# Design review: a minibinder for the Bacillota sigma-54 modulation protein

The starting design is an 80-residue helical minibinder that rests its second and third helices against a helical face of the sigma-54 modulation protein from Bacillota.

Target sequence, possibly a single domain: MKINLEGVKGIFSEEQIKILKDTFKQLEKEYENIHFSEINISAVKNSLYTELKILIPTKKILLKNKTESSNFDFLVQHSYNKIKKQIKRYQSYL

Starting design: MSLVDRLEPLSPSVAREARRARRAGRPPSPRLRASFAQLNSLYNEVLAQGRRLSGRERRRARRVARRARRAIVLYFASQA

A model of the two together, with the target as the first chain:
């Protein structure tokens, strides 16, 4: 899975960006039967936006979420949890 | 006792409990959240202090910090 973090440069520290990258890499380990193409992660002020592209042989699935907080840990935790909930709701169709 | 000595044992404890919470599909317990807060605080202090270390001490600090970062990542991924 490609993890695009261009949209968080200058907003989070280098160490925070490493944590973001490594955290969202866990999706591949948790969902070994899903082909994740790309995740785009961006931030605007106190908001974290994620856009996850899942490929199925004949179609593309795009999952988007937004988490809002001034706390970095909350942004990461809740964005990741929202993606998992979206995947779970969609898994009956995968 | 050094910051690195205080940090090192927290990483495997937090990582183990985070994996257990993920496998069980449960949110982190209050105890795990507290252990994570301590781990995260010490991790940042070790990173700041480690810039002044050299030789063997720096190599150990980097290794311990790397393990702590992995435990932090596993904690974040453990949310239900």
């Amino acid at each position: 899975m490609k993890i695009n973090l261009e949209g968080v440069k200058g907003i989070f520290s280098e160490e925070q960006i490493k944590i973001l990258k490594d955290t969202f890499k866990q999706l591949e380990k948790e969902y070994e039967n899903i082909h994740f193409s790309e995740i785009n992660i961006s931030a605007v002020k106190n908001s974290l936006y994620t856009e996850l592209k899942i490929l199925i042989p004949t179609k593309k699935i795009l999952l988007k979420n937004k988490t809002e907080s001034s706390n970095f840990d909350f942004l990461v935790q809740h964005s990741y949890n929202k993606i998992k909930k979206q995947i779970k709701r969609y898994q009956s169709y995968l | 006792m050094s910051l690195v000595d205080r940090l090192e044992p927290l990483s495997p404890s937090v990582a183990r409990e985070a994996r257990r919470a993920r496998r069980a599909g449960r949110p982190p317990s209050p105890r795990l959240r507290a252990s994570f807060a301590q781990l995260n605080s010490l991790y940042n202090e070790v990173l700041a202090q480690g810039r002044r270390l050299s030789g063997r001490e720096r190599r150990r600090a980097r290794r311990v910090a790397r393990r702590a970062r992995r435990a932090i990542v596993l904690y974040f991924a453990s949310q239900a």

On binder helix 2, F36 and N40 meet target D73, while Y43 and L47 meet target E15. Helix 3 lays R69, V73, F76 and A77 across a surface that includes target E15, I19, T23, V76 and Y80, and binder Q79 follows in the terminal loop. All structures and effects on binding are computational predictions, not measurements.

## Trial 1: V73I

Binder V73, which sits against target D22, T23 and Q26, becomes isoleucine. The mutation is predicted to be severely damaging. The model cannot place the variant reliably, which suggests that this spot has little room for even one more carbon.

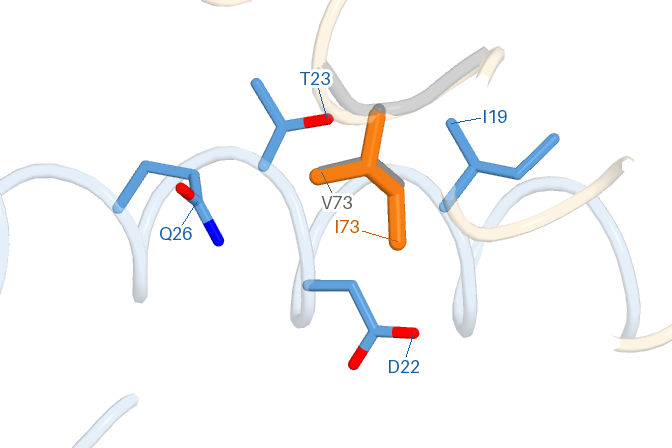
V73I overlaid on the incumbent's pose, with the old side chain gray, the new one orange, and target I19, D22, T23 and Q26 blue. Dashes in these pictures mark polar contacts in a single prediction; only those that persist from model to model count as bonds in the text.

## Trial 2: Y75T

Threonine replaces Y75, a helix 3 residue that only grazes target Q77. By the model, the variant is much less likely to bind. No dependable complex emerges, and so slight an original contact does not explain why.

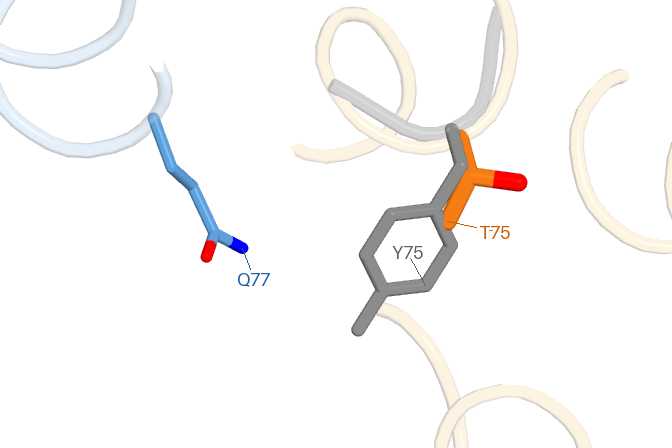
Y75T beside target Q77.

## Trial 3: R69T

Binder R69 becomes threonine. The arginine forms a salt bridge with target E15 and leans on target I19, close to the like charge of target K18. The change is expected to hurt badly. The binder's placement becomes uncertain, probably because a short, neutral side chain supplies neither the reach nor the charge.

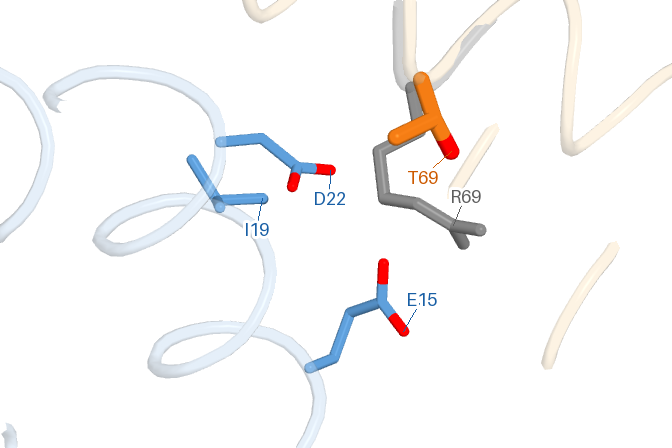
R69T overlaid on the incumbent's pose, with target E15, I19 and D22.

## Trial 4: Y75D

Binder Y75, at the fringe of target Q77, changes to aspartate. Predicted binding is sharply diminished, and no convincing arrangement remains. Both aspartate and threonine remove the ring and are poor helix formers, so the tyrosine may support the binder's own structure.

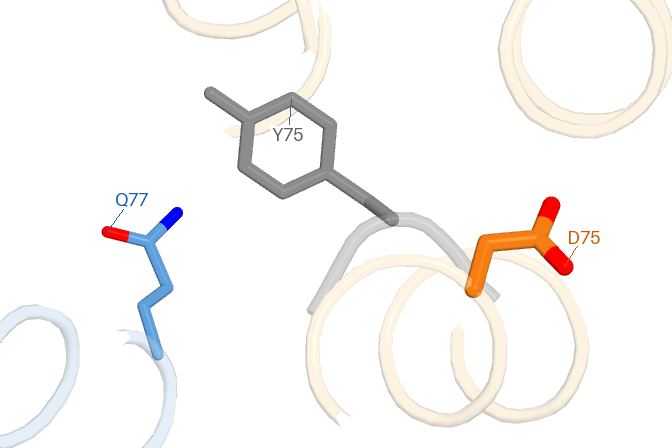
Y75D overlaid on the incumbent's pose, with target Q77.

## Trial 5: R22A

Alanine replaces R22 on binder helix 1, which brushes target Q26 and E30. This is predicted to be advantageous, and the variant becomes the incumbent. A22 makes no lasting contact with the target, so the contacts offer no clear reason. Removing a long, flexible side chain from the rim may let the binder settle more easily.

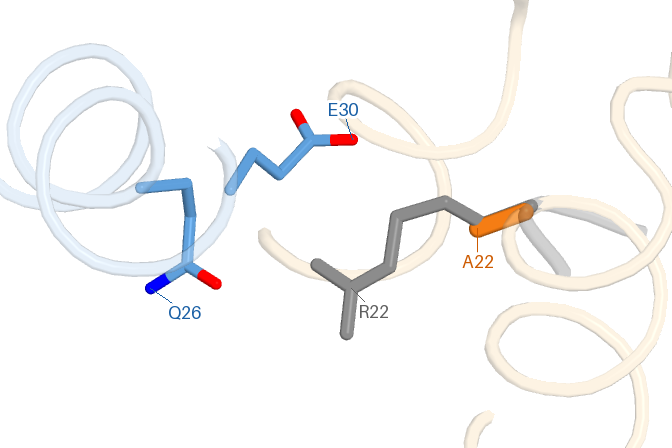
R22A near target Q26 and E30.

## Trial 6: N40R

Binder N40, which hydrogen-bonds to target D73, becomes arginine. The mutation is predicted to boost binding and is carried forward. R40 lies against target D73 and forms a salt bridge with it, while binder R69 gains contact with target K18. A full positive charge probably suits the aspartate better than a neutral amide does.

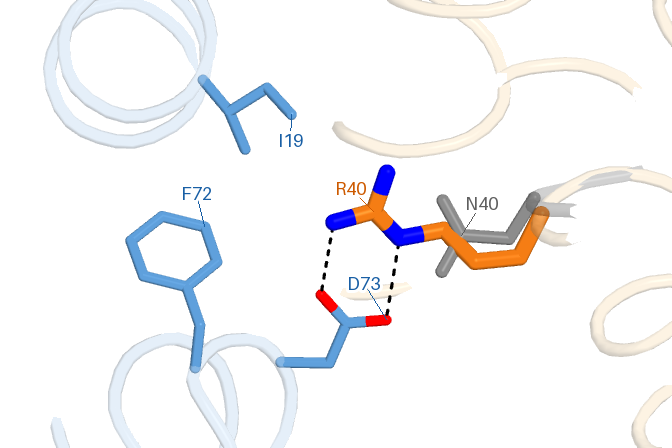
N40R with target I19, F72 and D73.

## Trial 7: Y43H+L74M

Histidine replaces binder Y43, a hydrogen-bond partner of target E15, and methionine replaces L74, which skims target Q26 from helix 3. The pair is expected to help, and both mutations join the incumbent.

H43 keeps the hydrogen bond and also nestles against target E15, whereas M74 has no persistent target contact. Binder I72 now reaches target I19, and R40 loses its packing against target D73 but keeps the salt bridge. The smaller ring may permit a closer fit, although neither mutation is tested alone.

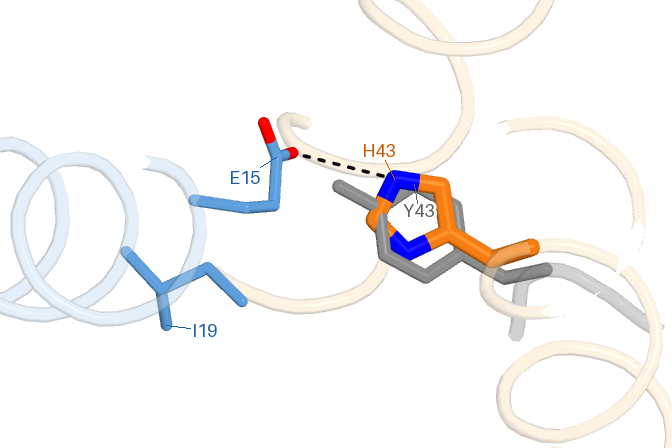
Y43H with target E15 and I19.

## Trial 8: Q79Y+A80D

In the binder's terminal loop, Q79 becomes tyrosine and A80 becomes aspartate. In the incumbent, Q79 makes a backbone hydrogen bond with target N81, and A80 lightly touches target N81 and K84. The model makes this variant far less likely to bind and finds no trustworthy placement. Added bulk or charge may disturb the tail, but the two effects cannot be separated.

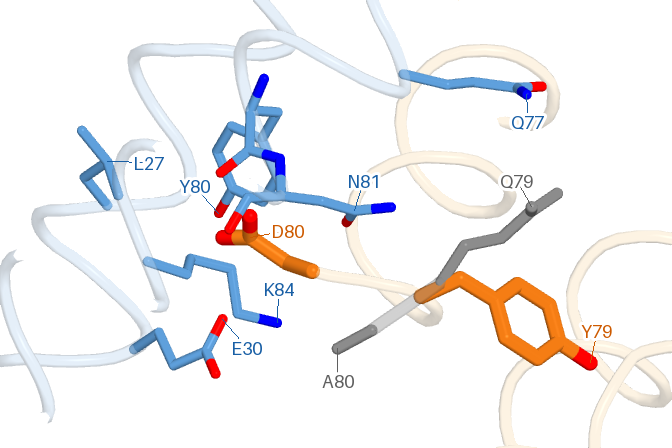
Q79Y+A80D overlaid on the incumbent's pose, with target residues including Q77, Y80, N81 and K84.

## Trial 9: R40E+V73F

Binder R40, salt-bridged to target D73, becomes glutamate, and V73, set against target D22, T23 and Q26, becomes phenylalanine. Together they are predicted to be highly damaging. The modelled complex is unreliable, with charge repulsion at position 40 and crowding at position 73 both plausible causes.

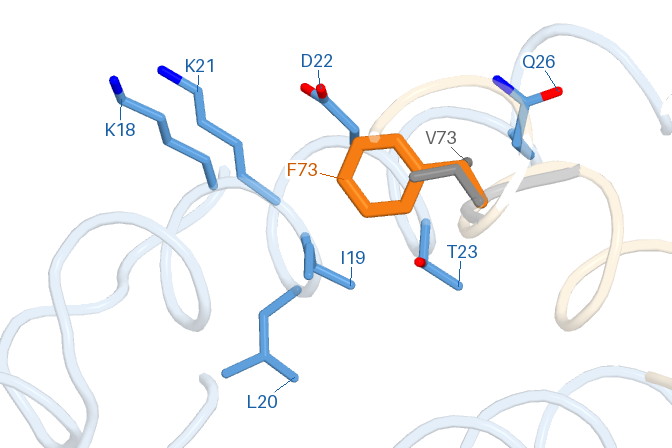
V73F overlaid on the incumbent's pose, with target residues including I19, D22, T23 and Q26.

## Trial 10: R69Y+F76T

Tyrosine replaces binder R69, which now bridges to target E15 and D22 and lies along target K18 and I19. Threonine replaces binder F76, whose ring sits among target I19, D73, V76 and Q77. The combination is expected to hurt greatly, and it yields no settled pose. Losing the charge pairs, the aromatic packing or both could account for this.

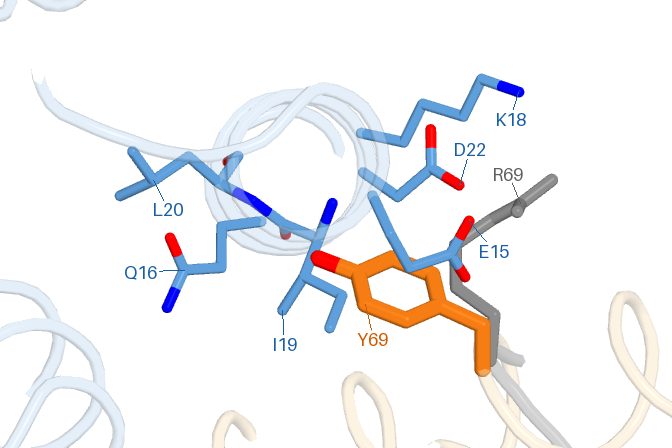
R69Y overlaid on the incumbent's pose, with target residues including E15, K18, I19 and D22.

## Trial 11: V73T

Binder V73, in contact with target D22, T23 and Q26, changes to the similarly shaped threonine. This is predicted to diminish binding steeply. The binder no longer docks with confidence. Since a hydroxyl merely replaces a methyl, the position appears to need nonpolar character as well as the right size.

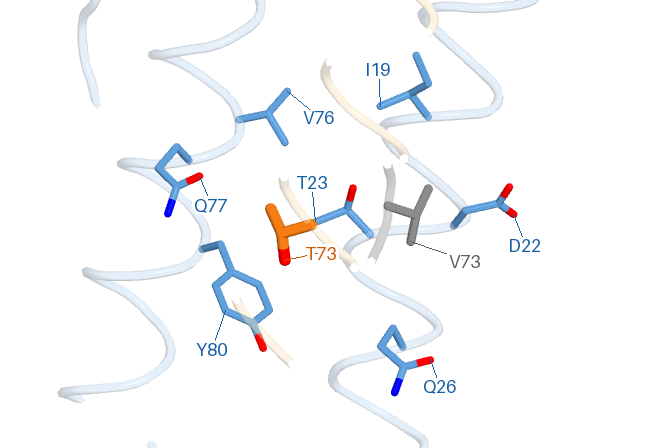
V73T among target residues including I19, D22, T23 and Q26.

## Trial 12: R40E

Glutamate replaces binder R40, the salt-bridge partner of target D73, with no accompanying mutation. Binding becomes much less likely, by the model. E40 puts a negative charge beside target D73, and a new contact between binder V73 and target I19 does not compensate. Electrostatics would explain the whole series here, with arginine ahead of asparagine and glutamate strongly disfavored.

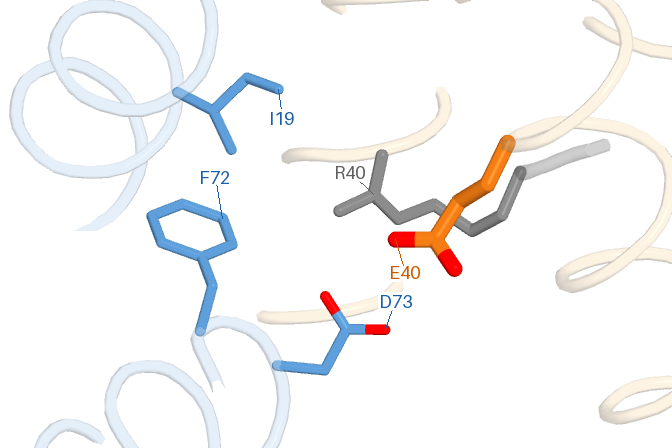
R40E with target I19, F72 and D73.

## Trial 13: R69Y+F76Y

Binder R69 and F76 both become tyrosine. The arginine pairs with target E15 and D22, and the phenylalanine contacts target I19, D73, V76 and Q77. The double mutation is predicted to be very damaging, leaving the pose unresolved. Every variant lacking R69 fares this way, consistent with a need for its charge, though F76Y may also contribute.

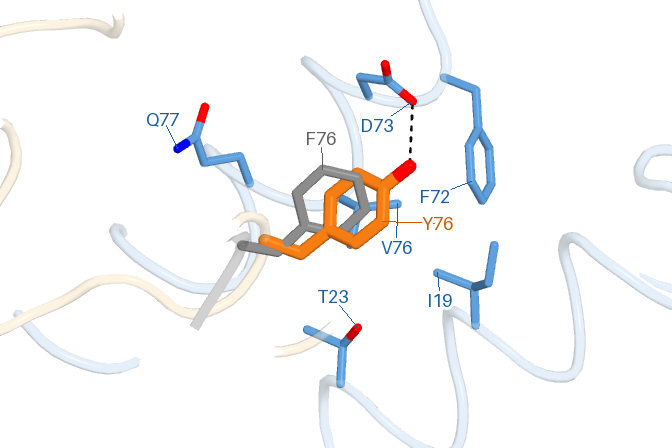
F76Y with target residues including I19, D73, V76 and Q77.

## Trial 14: H43Y+Q79L

Binder H43, which touches and hydrogen-bonds to target E15, reverts to tyrosine. Q79, with its backbone hydrogen bond to target N81, becomes leucine. The pair is expected to hurt, so the incumbent stays.

Y43 retains only the hydrogen bond, while L79 rests on target Q77 and makes a backbone hydrogen bond with target K84. Binder I72 loses target I19, and R40 again packs against target D73. This reverses the shifts of trial 7 and hints that position 43 governs them, but Q79L may share the cost.

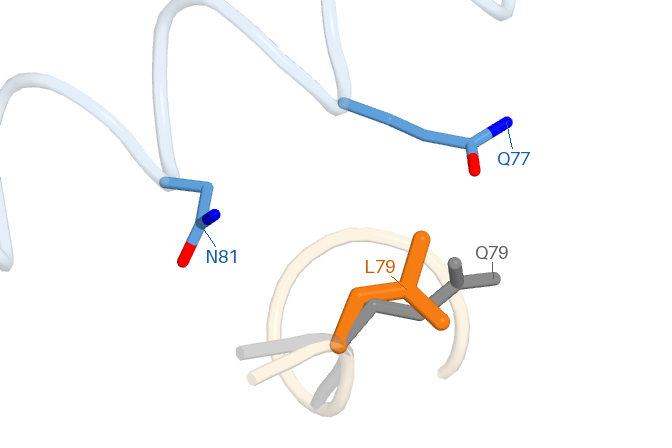
Q79L with target Q77 and N81.

## Trial 15: L47R+A80Q

Arginine replaces binder L47, which leans on target E15, and glutamine replaces A80, just within reach of target N81 and K84. Predicted binding is greatly diminished. No credible pose results, although arginine near a glutamate might look attractive. The contacts do not reveal which mutation is responsible.

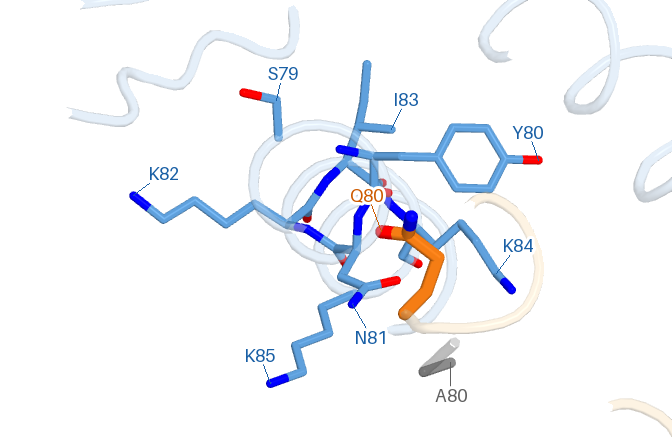
A80Q overlaid on the incumbent's pose, with target residues including Y80, N81 and K84.

## Trial 16: A77I

Binder A77, facing target Q26 and Y80, becomes isoleucine. The mutation is predicted to be tolerated, with essentially no change, and the incumbent keeps alanine. I77 holds both contacts while binder V73 loses target Q26, so any benefit of the extra bulk may be offset nearby.

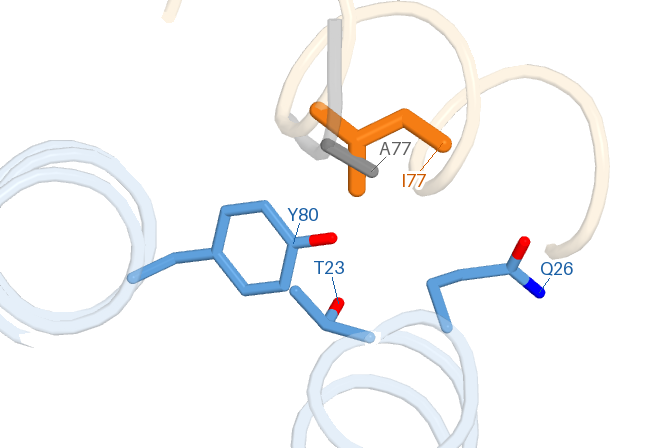
A77I with target T23, Q26 and Y80.

## Trial 17: F36M+A80L

Binder F36, now only grazing target D73, becomes methionine, and A80, at the edge of target N81 and K84, becomes leucine. This variant is far less likely to bind, by the model, and its placement is doubtful. Such marginal contacts do not explain the loss. F36 might brace the binder's fold, or the tail might need to end in a small residue.

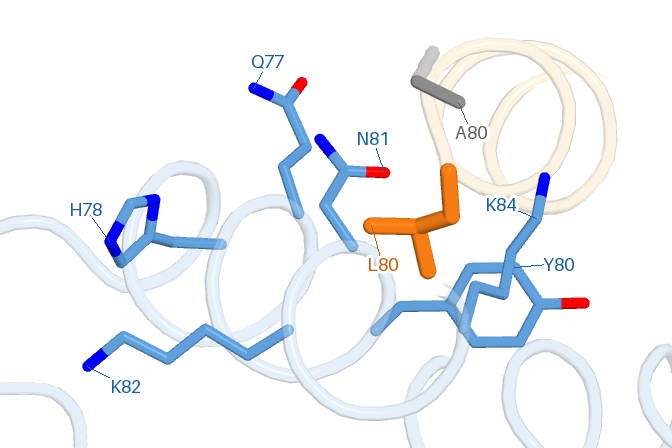
A80L overlaid on the incumbent's pose, with target residues including Y80, N81 and K84.

## Trial 18: A77F

Phenylalanine replaces binder A77 next to target Q26 and Y80. The change is expected to hurt severely. F77 keeps both contacts and adds target E30, while binder V73 loses target Q26. Isoleucine causes the same loss without penalty, so the likelier problem is fitting a large, rigid ring beside polar residues.

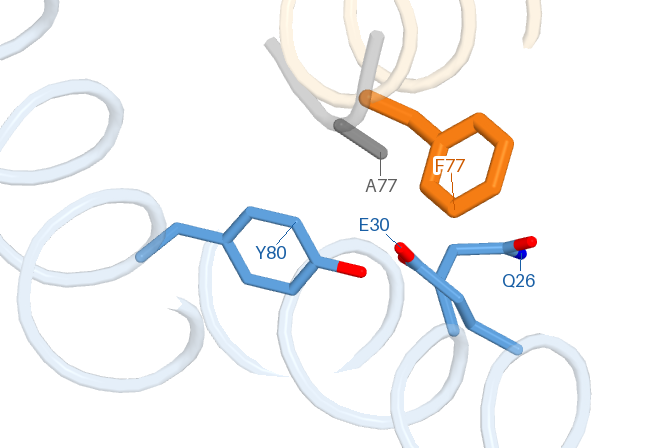
A77F with target Q26, E30 and Y80.

## Trial 19: F76Y

Binder F76, surrounded by target I19, D73, V76 and Q77, becomes tyrosine. This is predicted to be strongly damaging. Y76 preserves those contacts and even adds a hydrogen bond to target D73, so the contacts alone do not explain it. Burying a hydroxyl may cost more than the new bond returns.

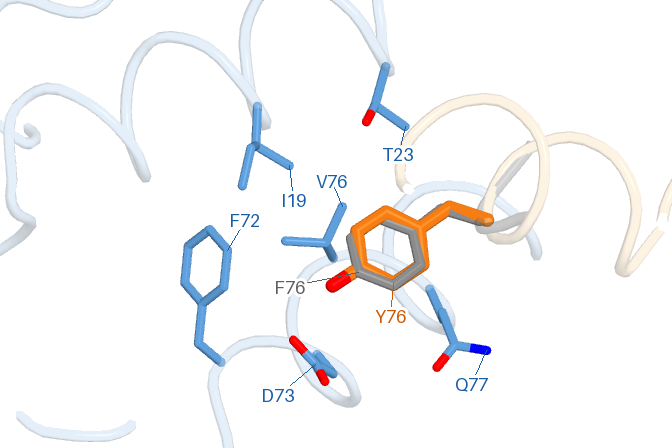
F76Y with target I19, T23, F72, D73, V76 and Q77.

## The best design and what the target wants

The best design is the incumbent from trial 7, carrying R22A+N40R+Y43H+L74M. By the model, it is far more likely to bind than the starting design, and its interface is predicted with confidence.

Final sequence: MSLVDRLEPLSPSVAREARRAARAGRPPSPRLRASFAQLRSLHNEVLAQGRRLSGRERRRARRVARRARRAIVMYFASQA

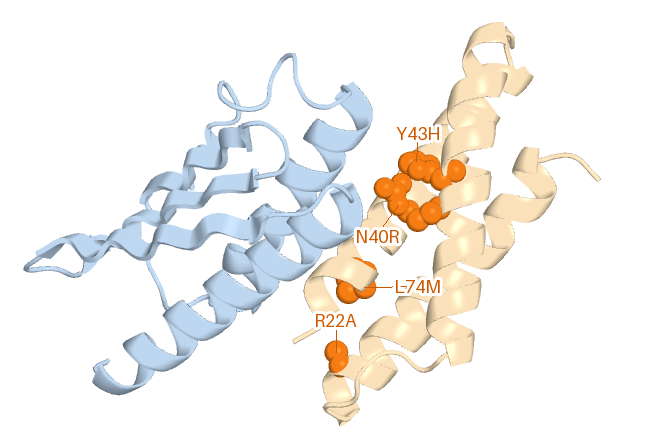
The final complex, with the target pale blue, the binder pale orange and the side chains changed by R22A+N40R+Y43H+L74M as orange spheres.

The predictions favor a closely fitted nonpolar center on binder helix 3. Valine at 73 sits against target D22, T23 and Q26, phenylalanine at 76 covers target I19 and V76, and binder I72 adds contact with target I19. Even the conservative V73I, V73T and F76Y are strongly disfavored. Binder position 77 accepts alanine or isoleucine, but not phenylalanine.

Around that center, the predictions favor partners for the target's acidic residues: binder R40 for target D73, binder R69 for target E15 and D22, and binder H43 and L47 against target E15. Support for those last two comes only from paired mutations. At the binder's margins, alanine is preferred to arginine at 22, and Y75 matters despite its slight contact. Binder F36, Q79 and A80 are prudent to keep, although none is changed alone. The clearest things to avoid are a negative charge facing target D73, loss of the arginine at binder position 69, and added bulk or polarity at binder positions 73 and 76.